# Designing a minibinder against a YlbF family regulator

The binder covers the N-terminal stretch of a YlbF family regulator, a run of loops and short helix that mixes hydrophobic and charged side chains, along with parts of neighbouring helices. All structures and binding effects here are model predictions, and experiments might show something different.

Target sequence: MKKIYSIHEAEVVLPSVTVGEFFLKLLHAATNGHLLHLQTKSYSEHKALQGYYEKLPDAVDTIIEQYQGAYQKIVEYPNMYEPPKADALQEVTSIRDFIVANRSVIGDYTSLQNEVDALLSIVESTMYKLTFLD

Starting binder, a helical design of 74 residues: SNSPADDDRINSLVNQIKALMAELRAGGGLSDAERRARGQRLIELASEILRDYPDIPPSLRRALYLVRKAGRRQ

Modelled complex:
Amino acid sequence: MKKIYSIHEAEVVLPSVTVGEFFLKLLHAATNGHLLHLQTKSYSEHKALQGYYEKLPDAVDTIIEQYQGAYQKIVEYPNMYEPPKADALQEVTSIRDFIVANRSVIGDYTSLQNEVDALLSIVESTMYKLTFLD
Amino acid sequence: SNSPADDDRINSLVNQIKALMAELRAGGGLSDAERRARGQRLIELASEILRDYPDIPPSLRRALYLVRKAGRRQ
């Protein structure tokens, strides 16, 4: 009676992007938040998006620099850009979901993933403000 | 039903799939080409099980379809 076999469906979640694509979208997220900040007619949304686009660049830069130091390589970026979704909460939520689905692409090194958690803190705090504050 | 020899082969292929997935999860230093090659290997290994052992449990079959999907995305 040998059997065994076992692959758990949860183990099959792998990233859908390259490292360059992952970082590039996160770098663009700040600009996309800035665009929405300038286009909104909601003062509360305007302020929430300001905090987001001001904090994201430093958080993303920290992750990229630490990745490049840990792996002793320079990331190459594709020539691509996706504009923001029209709705601010949808845009910020899409970035949160994108991070969660793809964060493993940079490896599971704890110090790197801790910095990804710091990025998620900024994003989720912004989602709170966009959802509940007028 | 599967023989002990079939179980040995299925387990060998499953172990190779798990090793490749672990490499992809931990492989922040892998090049884009290295990631694609491992994705292709995942597709090949999962397809071999699905083709050669149609009597595997439904839960394993579902997981193997997800493996091929994940491999195509690498």

Each mutant is made from the best design so far, the incumbent, and compared with it. Residues belong to the binder unless marked as the target's.

## Asn11 to Asp, Arg35 to Tyr

These mutations in helices 1 and 2 rank worse, so the starting design stays. Both make the binder more negative, but neither design is placed reliably on the target, leaving no contacts to explain the result.

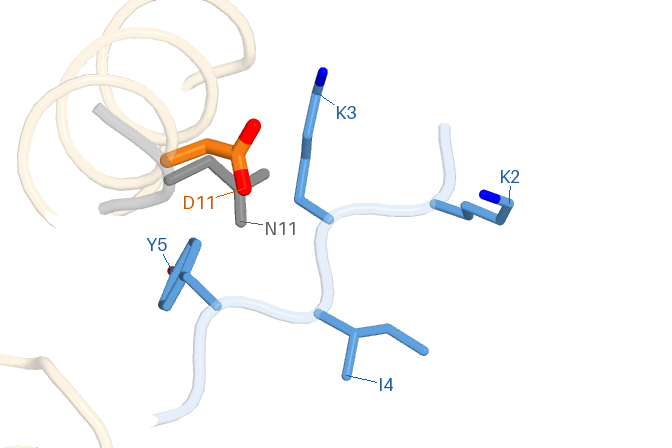
Asn11 to Asp near target Lys2, Lys3, Ile4 and Tyr5, with the old side chain gray, the new one orange and target residues blue. Each close-up shows one of several predicted models, with close polar atoms joined by dashes; only those that persist from model to model count as bonds in the text.

## Asp7 to Gly, Val14 to Ile, Met21 to Leu

This helix 1 mutant ranks better and becomes the incumbent. A defined binding mode appears: Ile14 rests against target Tyr5 and Ile7, Leu21 against target Val12 and Leu14, and Gly7 grazes target Lys2. Improved hydrophobic fit is a plausible cause, though no single mutation can be credited.

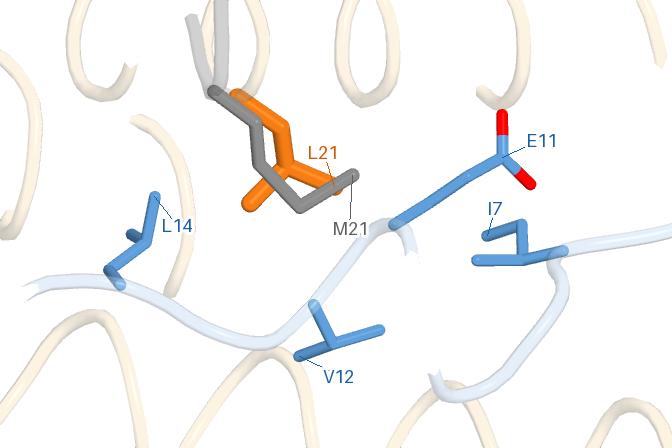
Met21 to Leu with target Ile7, Glu11, Val12 and Leu14.

## Leu21 to Val, Arg25 to Asn, Gly28 to Ile

Predicted binding weakens sharply, and the mutant has no reliable placement. In the incumbent, Arg25 of helix 1 hydrogen-bonds to the target's Glu11 backbone, and the backbone of loop residue Gly28 bonds to target Tyr67. Shorter side chains at 21 and 25 may fall short of their partners.

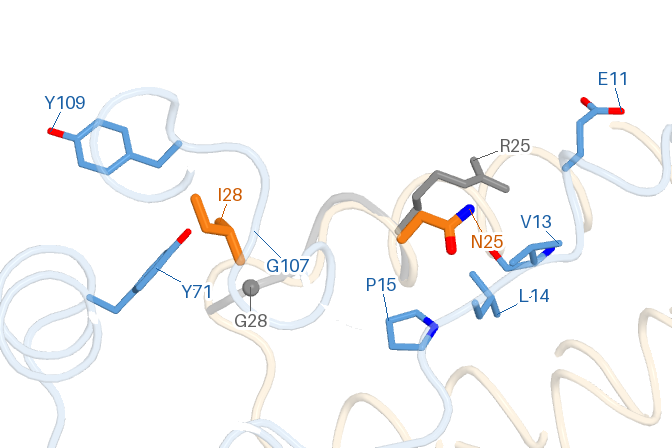
Arg25 to Asn and Gly28 to Ile, overlaid on the incumbent's pose, near target Glu11, Leu14 and Tyr71.

## Ile10 to Tyr, Leu24 to Val, Gly28 to Tyr

The mutant ranks worse, and its position is uncertain. The incumbent's helix 1 sets Ile10 against target Ile4 and Leu24 against target Leu14. A bulky ring and a shortened side chain may fit those hydrophobic contacts poorly.

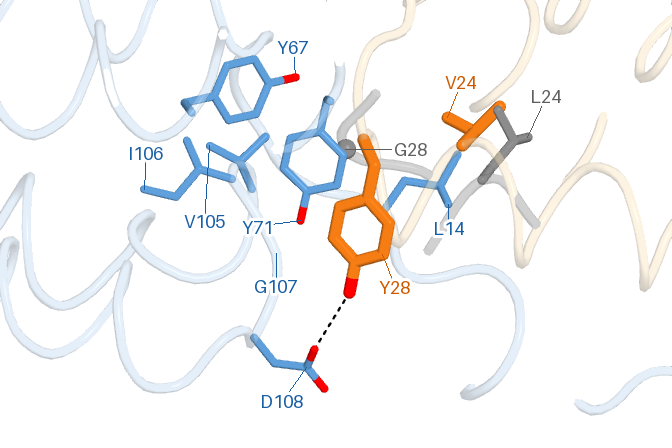
Gly28 to Tyr and Leu24 to Val near target Leu14, Tyr67 and Tyr71.

## Lys18 to Gln, Tyr65 to Glu

This pair is predicted to weaken binding, and no clear pose remains. Lys18, in helix 1, bonds to the target's Ser6 backbone and lies against target Ile7, while Tyr65, in helix 3, has no lasting partner. Losing lysine's reach or charge may matter.

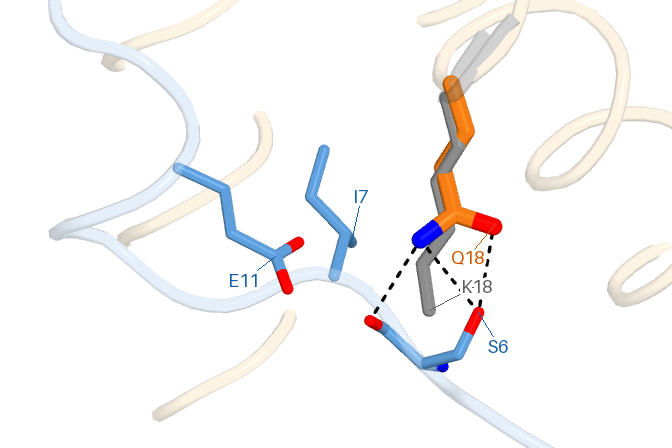
Lys18 to Gln with target Ser6, Ile7 and Glu11.

## Lys18 to Glu, Gly28 to Ala, Asp32 to Ala

Together these rank far worse, with no dependable placement. Asp32, in helix 2, only brushes target Thr18. Reversing the charge at 18 near target Glu11 could cause repulsion, although the loop mutation may also contribute.

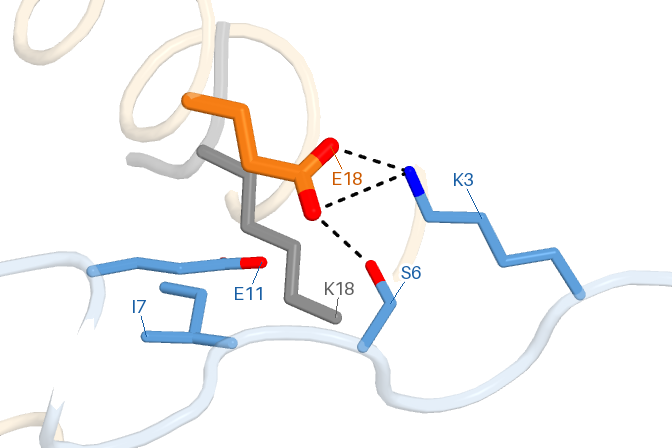
Lys18 to Glu with target Lys3, Ser6, Ile7 and Glu11.

## Ala26 to Ser, Gly28 to Ala, Arg38 to Leu

A large loss of binding is predicted, and the pose becomes uncertain. Ala26, ending helix 1, skims target Gly107 and Asp108, and Arg38, in helix 2, makes no consistent contact. Alanine at 28 might disturb the backbone bond to target Tyr67 without offering a replacement.

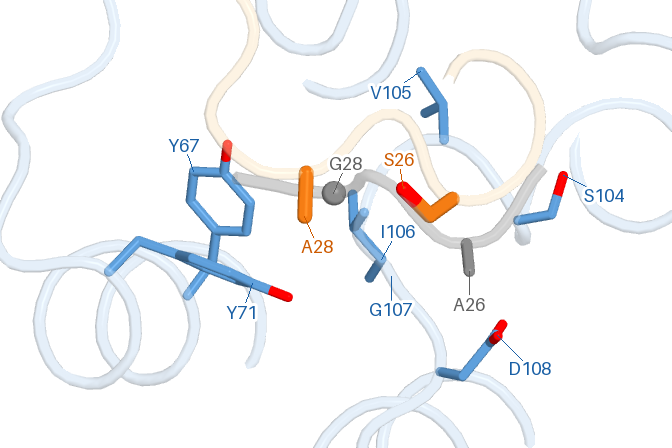
Gly28 to Ala and Ala26 to Ser near target Tyr67, Tyr71, Gly107 and Asp108.

## Gly29 to Val, Ala63 to Val

The two valines rank far worse and leave the binder without a settled position. In the incumbent, the loop backbone at Gly29 bonds to target Lys73, and Ala63 of helix 3 touches target Ile7. Valine branches close to the backbone, which may strain the loop or crowd the helix contact.

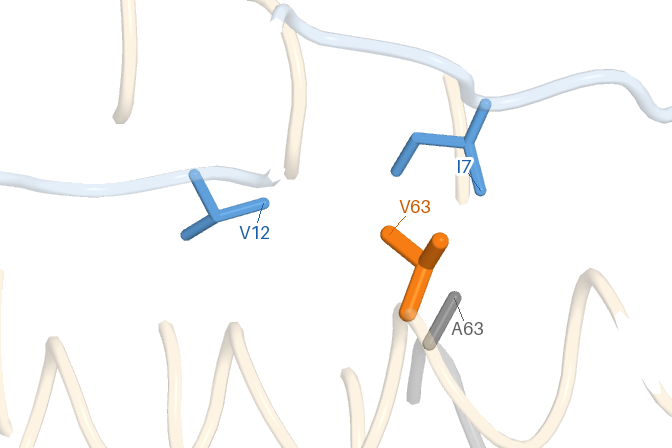
Ala63 to Val with target Ile7 and Val12.

## Leu21 to Met, Asp32 to Arg

These mutations are predicted to strengthen binding, and both carry forward. Arg32 forms a salt bridge with target Glu21, which aspartate cannot do, bonds to the target's Ser16 backbone and leans on target Thr18. The binder shifts: Met21 keeps target Leu14 but trades target Val12 for Glu9, and Asp8 loses its salt bridge to target Lys2.

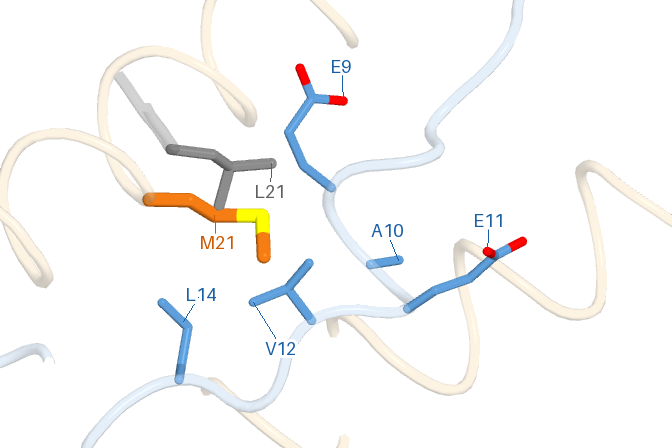
Leu21 to Met with target Glu9, Glu11, Val12 and Leu14.

## Gly7 to Asp, Met21 to Leu, Arg62 to Ser

Against the new incumbent, this mutant ranks worse. Leu21 retains target Leu14 but loses target Glu9, Asp7 meets target Lys2, and position 62 in helix 3 has no regular partner either way. Leucine at 21 also features in an earlier gain, so its effect may depend on context.

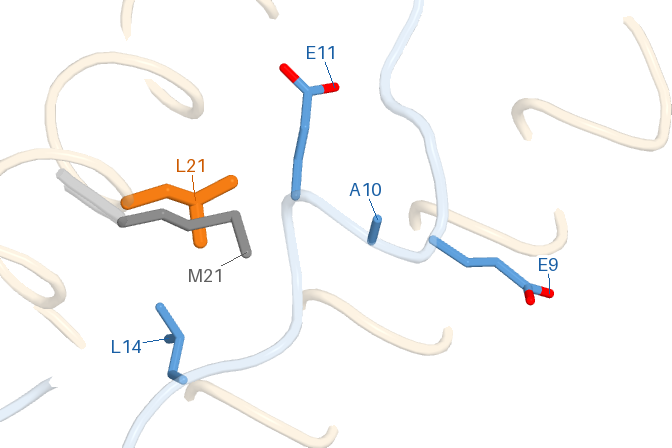
Met21 to Leu with target Glu9, Ala10, Glu11 and Leu14.

## Lys18 to Arg, Arg73 to Leu

The pair ranks better and takes over as incumbent. Arg18 exchanges lysine's packing against target Ile7 and Glu9 for a salt bridge with target Glu11 and a bond to the target's Ser6 backbone. Its broad guanidinium group may suit these two partners. Leu73, in helix 3, makes lighter contact with target Ser16 than arginine does.

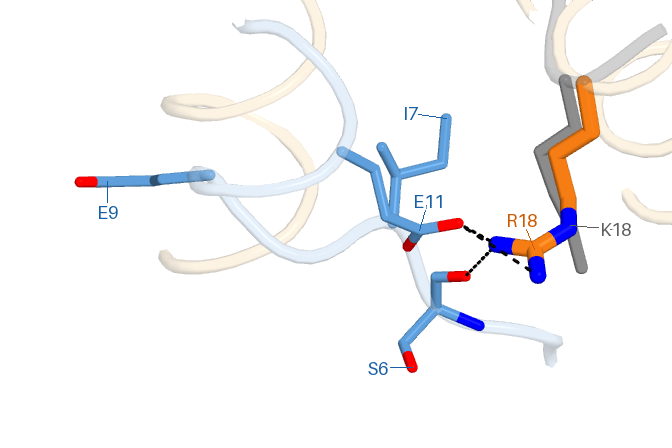
Lys18 to Arg with target Ser6, Ile7, Glu9 and Glu11.

## Asn2 to Tyr, Gly28 to Gln, Ala63 to Met

Predicted binding strengthens, and all three are kept. Gln28 replaces a backbone bond to target Lys73 with hydrogen bonds to target Tyr67 and Tyr71, and nestles against target Ile106. Its flexible amide may supply what isoleucine, tyrosine and alanine do not. Met63 extends its contact from target Ile7 to Glu9, while position 2, in the N-terminal tail, moves from target Met1 to Ile4. Any of these could contribute.

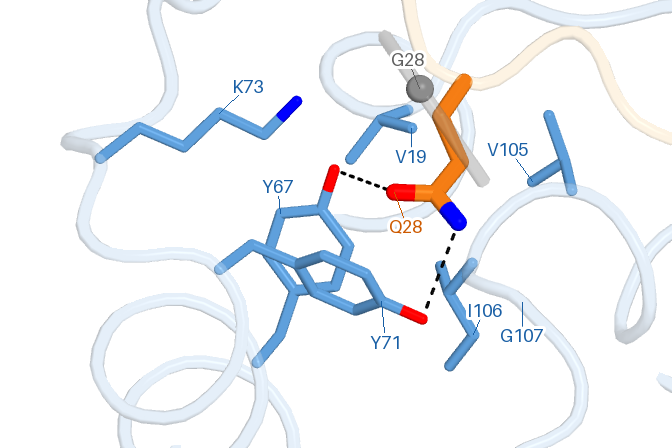
Gly28 to Gln with target Tyr67, Tyr71, Lys73 and Ile106.

## Ile14 to Val, Met63 to Arg

This combination ranks worse. Val14 keeps the same partners, and Arg63 adds contact with target His8 and a bond to the target's Ile7 backbone, so local contacts do not explain the drop. The cost may lie elsewhere: Gln28 loses its bonds to the target tyrosines, and Leu24 leaves target Leu14.

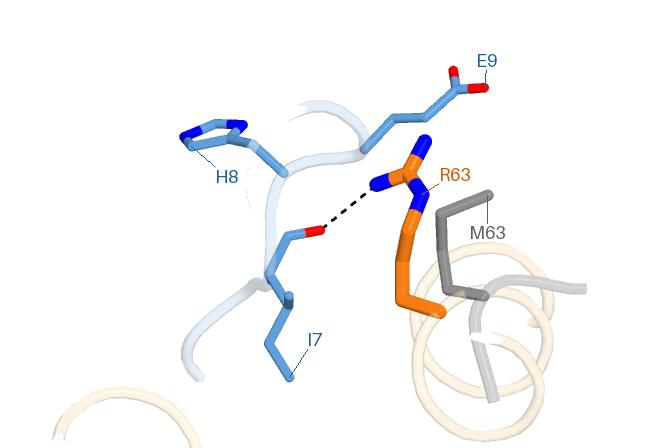
Met63 to Arg with target Ile7, His8 and Glu9.

## Met21 to Glu, Arg35 to Met

Binding is predicted to weaken greatly. Glu21 loses target Val12 and brings a negative charge close to target Glu11. Met35 still touches target Val17 and Thr18, but cannot make arginine's hydrogen bonds to the backbone of target Pro15 and Val17. Both changes plausibly hurt, and Gln28 again loses its tyrosine bonds.

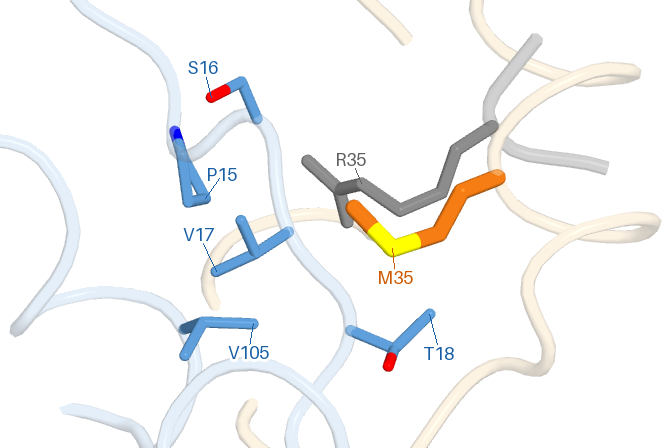
Arg35 to Met with target Pro15, Ser16, Val17 and Thr18.

## Tyr2 to Pro, Gln28 to Gly

The mutant ranks worse than the incumbent. Pro2 preserves contact with target Ile4, while Gly28 gives up target Tyr67, Tyr71 and Ile106 for the earlier backbone bond to target Lys73. This supports a role for glutamine without isolating it.

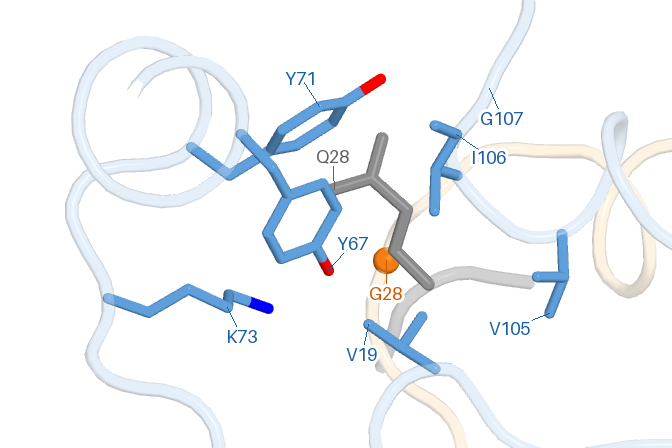
Gln28 to Gly with target Tyr67, Tyr71, Lys73 and Ile106.

## Ser1 to Val, Pro4 to Trp, Gly7 to Trp

These N-terminal mutations rank far worse. The original residues lightly touch target Met1, Lys2 and Ile4, whereas their replacements find no stable contact. The binder shifts, Tyr2 and Ile10 leave target Ile4, and the incumbent's salt bridge from Asp8 to target Lys2 breaks. The tryptophans may be too bulky for this end of helix 1.

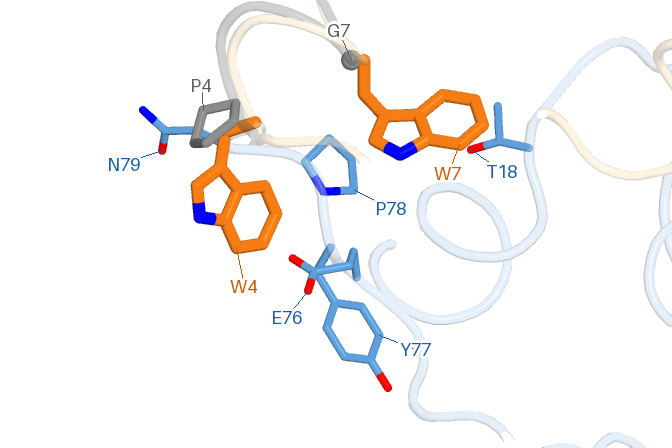
Pro4 to Trp and Gly7 to Trp, with the old binder overlaid on the new pose, near target Thr18, Glu76, Tyr77, Pro78 and Asn79.

## The final design and what the target wants

The best design ranks far better than the start and has a confidently predicted interface. It carries Asn2 to Tyr, Asp7 to Gly, Val14 to Ile, Lys18 to Arg, Gly28 to Gln, Asp32 to Arg, Ala63 to Met and Arg73 to Leu.

Final sequence: SYSPADGDRINSLINQIRALMAELRAGQGLSRAERRARGQRLIELASEILRDYPDIPPSLRRMLYLVRKAGRLQ

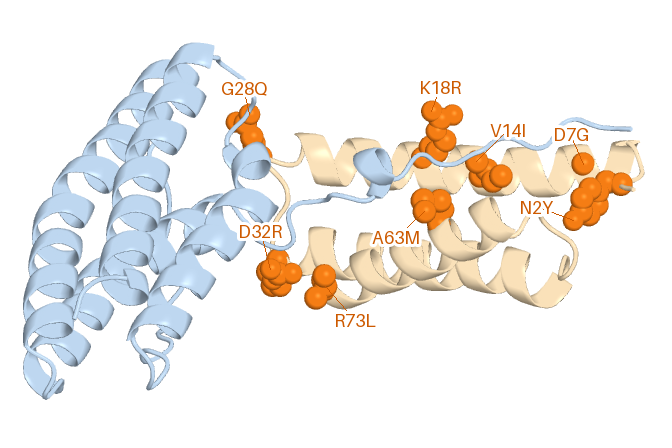
The final complex, with the target pale blue, the binder pale orange and side chains that differ from the start as orange spheres.

Because every mutant combines changes, preferences at single positions are inferences. The predictions favor a hydrophobic strip of Ile10, Ile14, Met21 and Leu24 along target Ile4, Tyr5, Ile7, Val12 and Leu14, supported by Tyr2 and by Leu60, Met63 and Leu66 from helix 3.

Around that strip, they favor long hydrogen-bond donors. Arg18 and Arg32 pair with target Glu11 and Glu21, Arg25 and Arg35 reach the target's backbone, and Gln28 engages target Tyr67 and Tyr71.

They disfavor acidic residues at 18 and 21, shortened side chains along the contact face of helix 1, valine at 29 and 63 together, and large rings at 4 and 7. At position 28, alanine, isoleucine and tyrosine appear only in mutants that rank worse.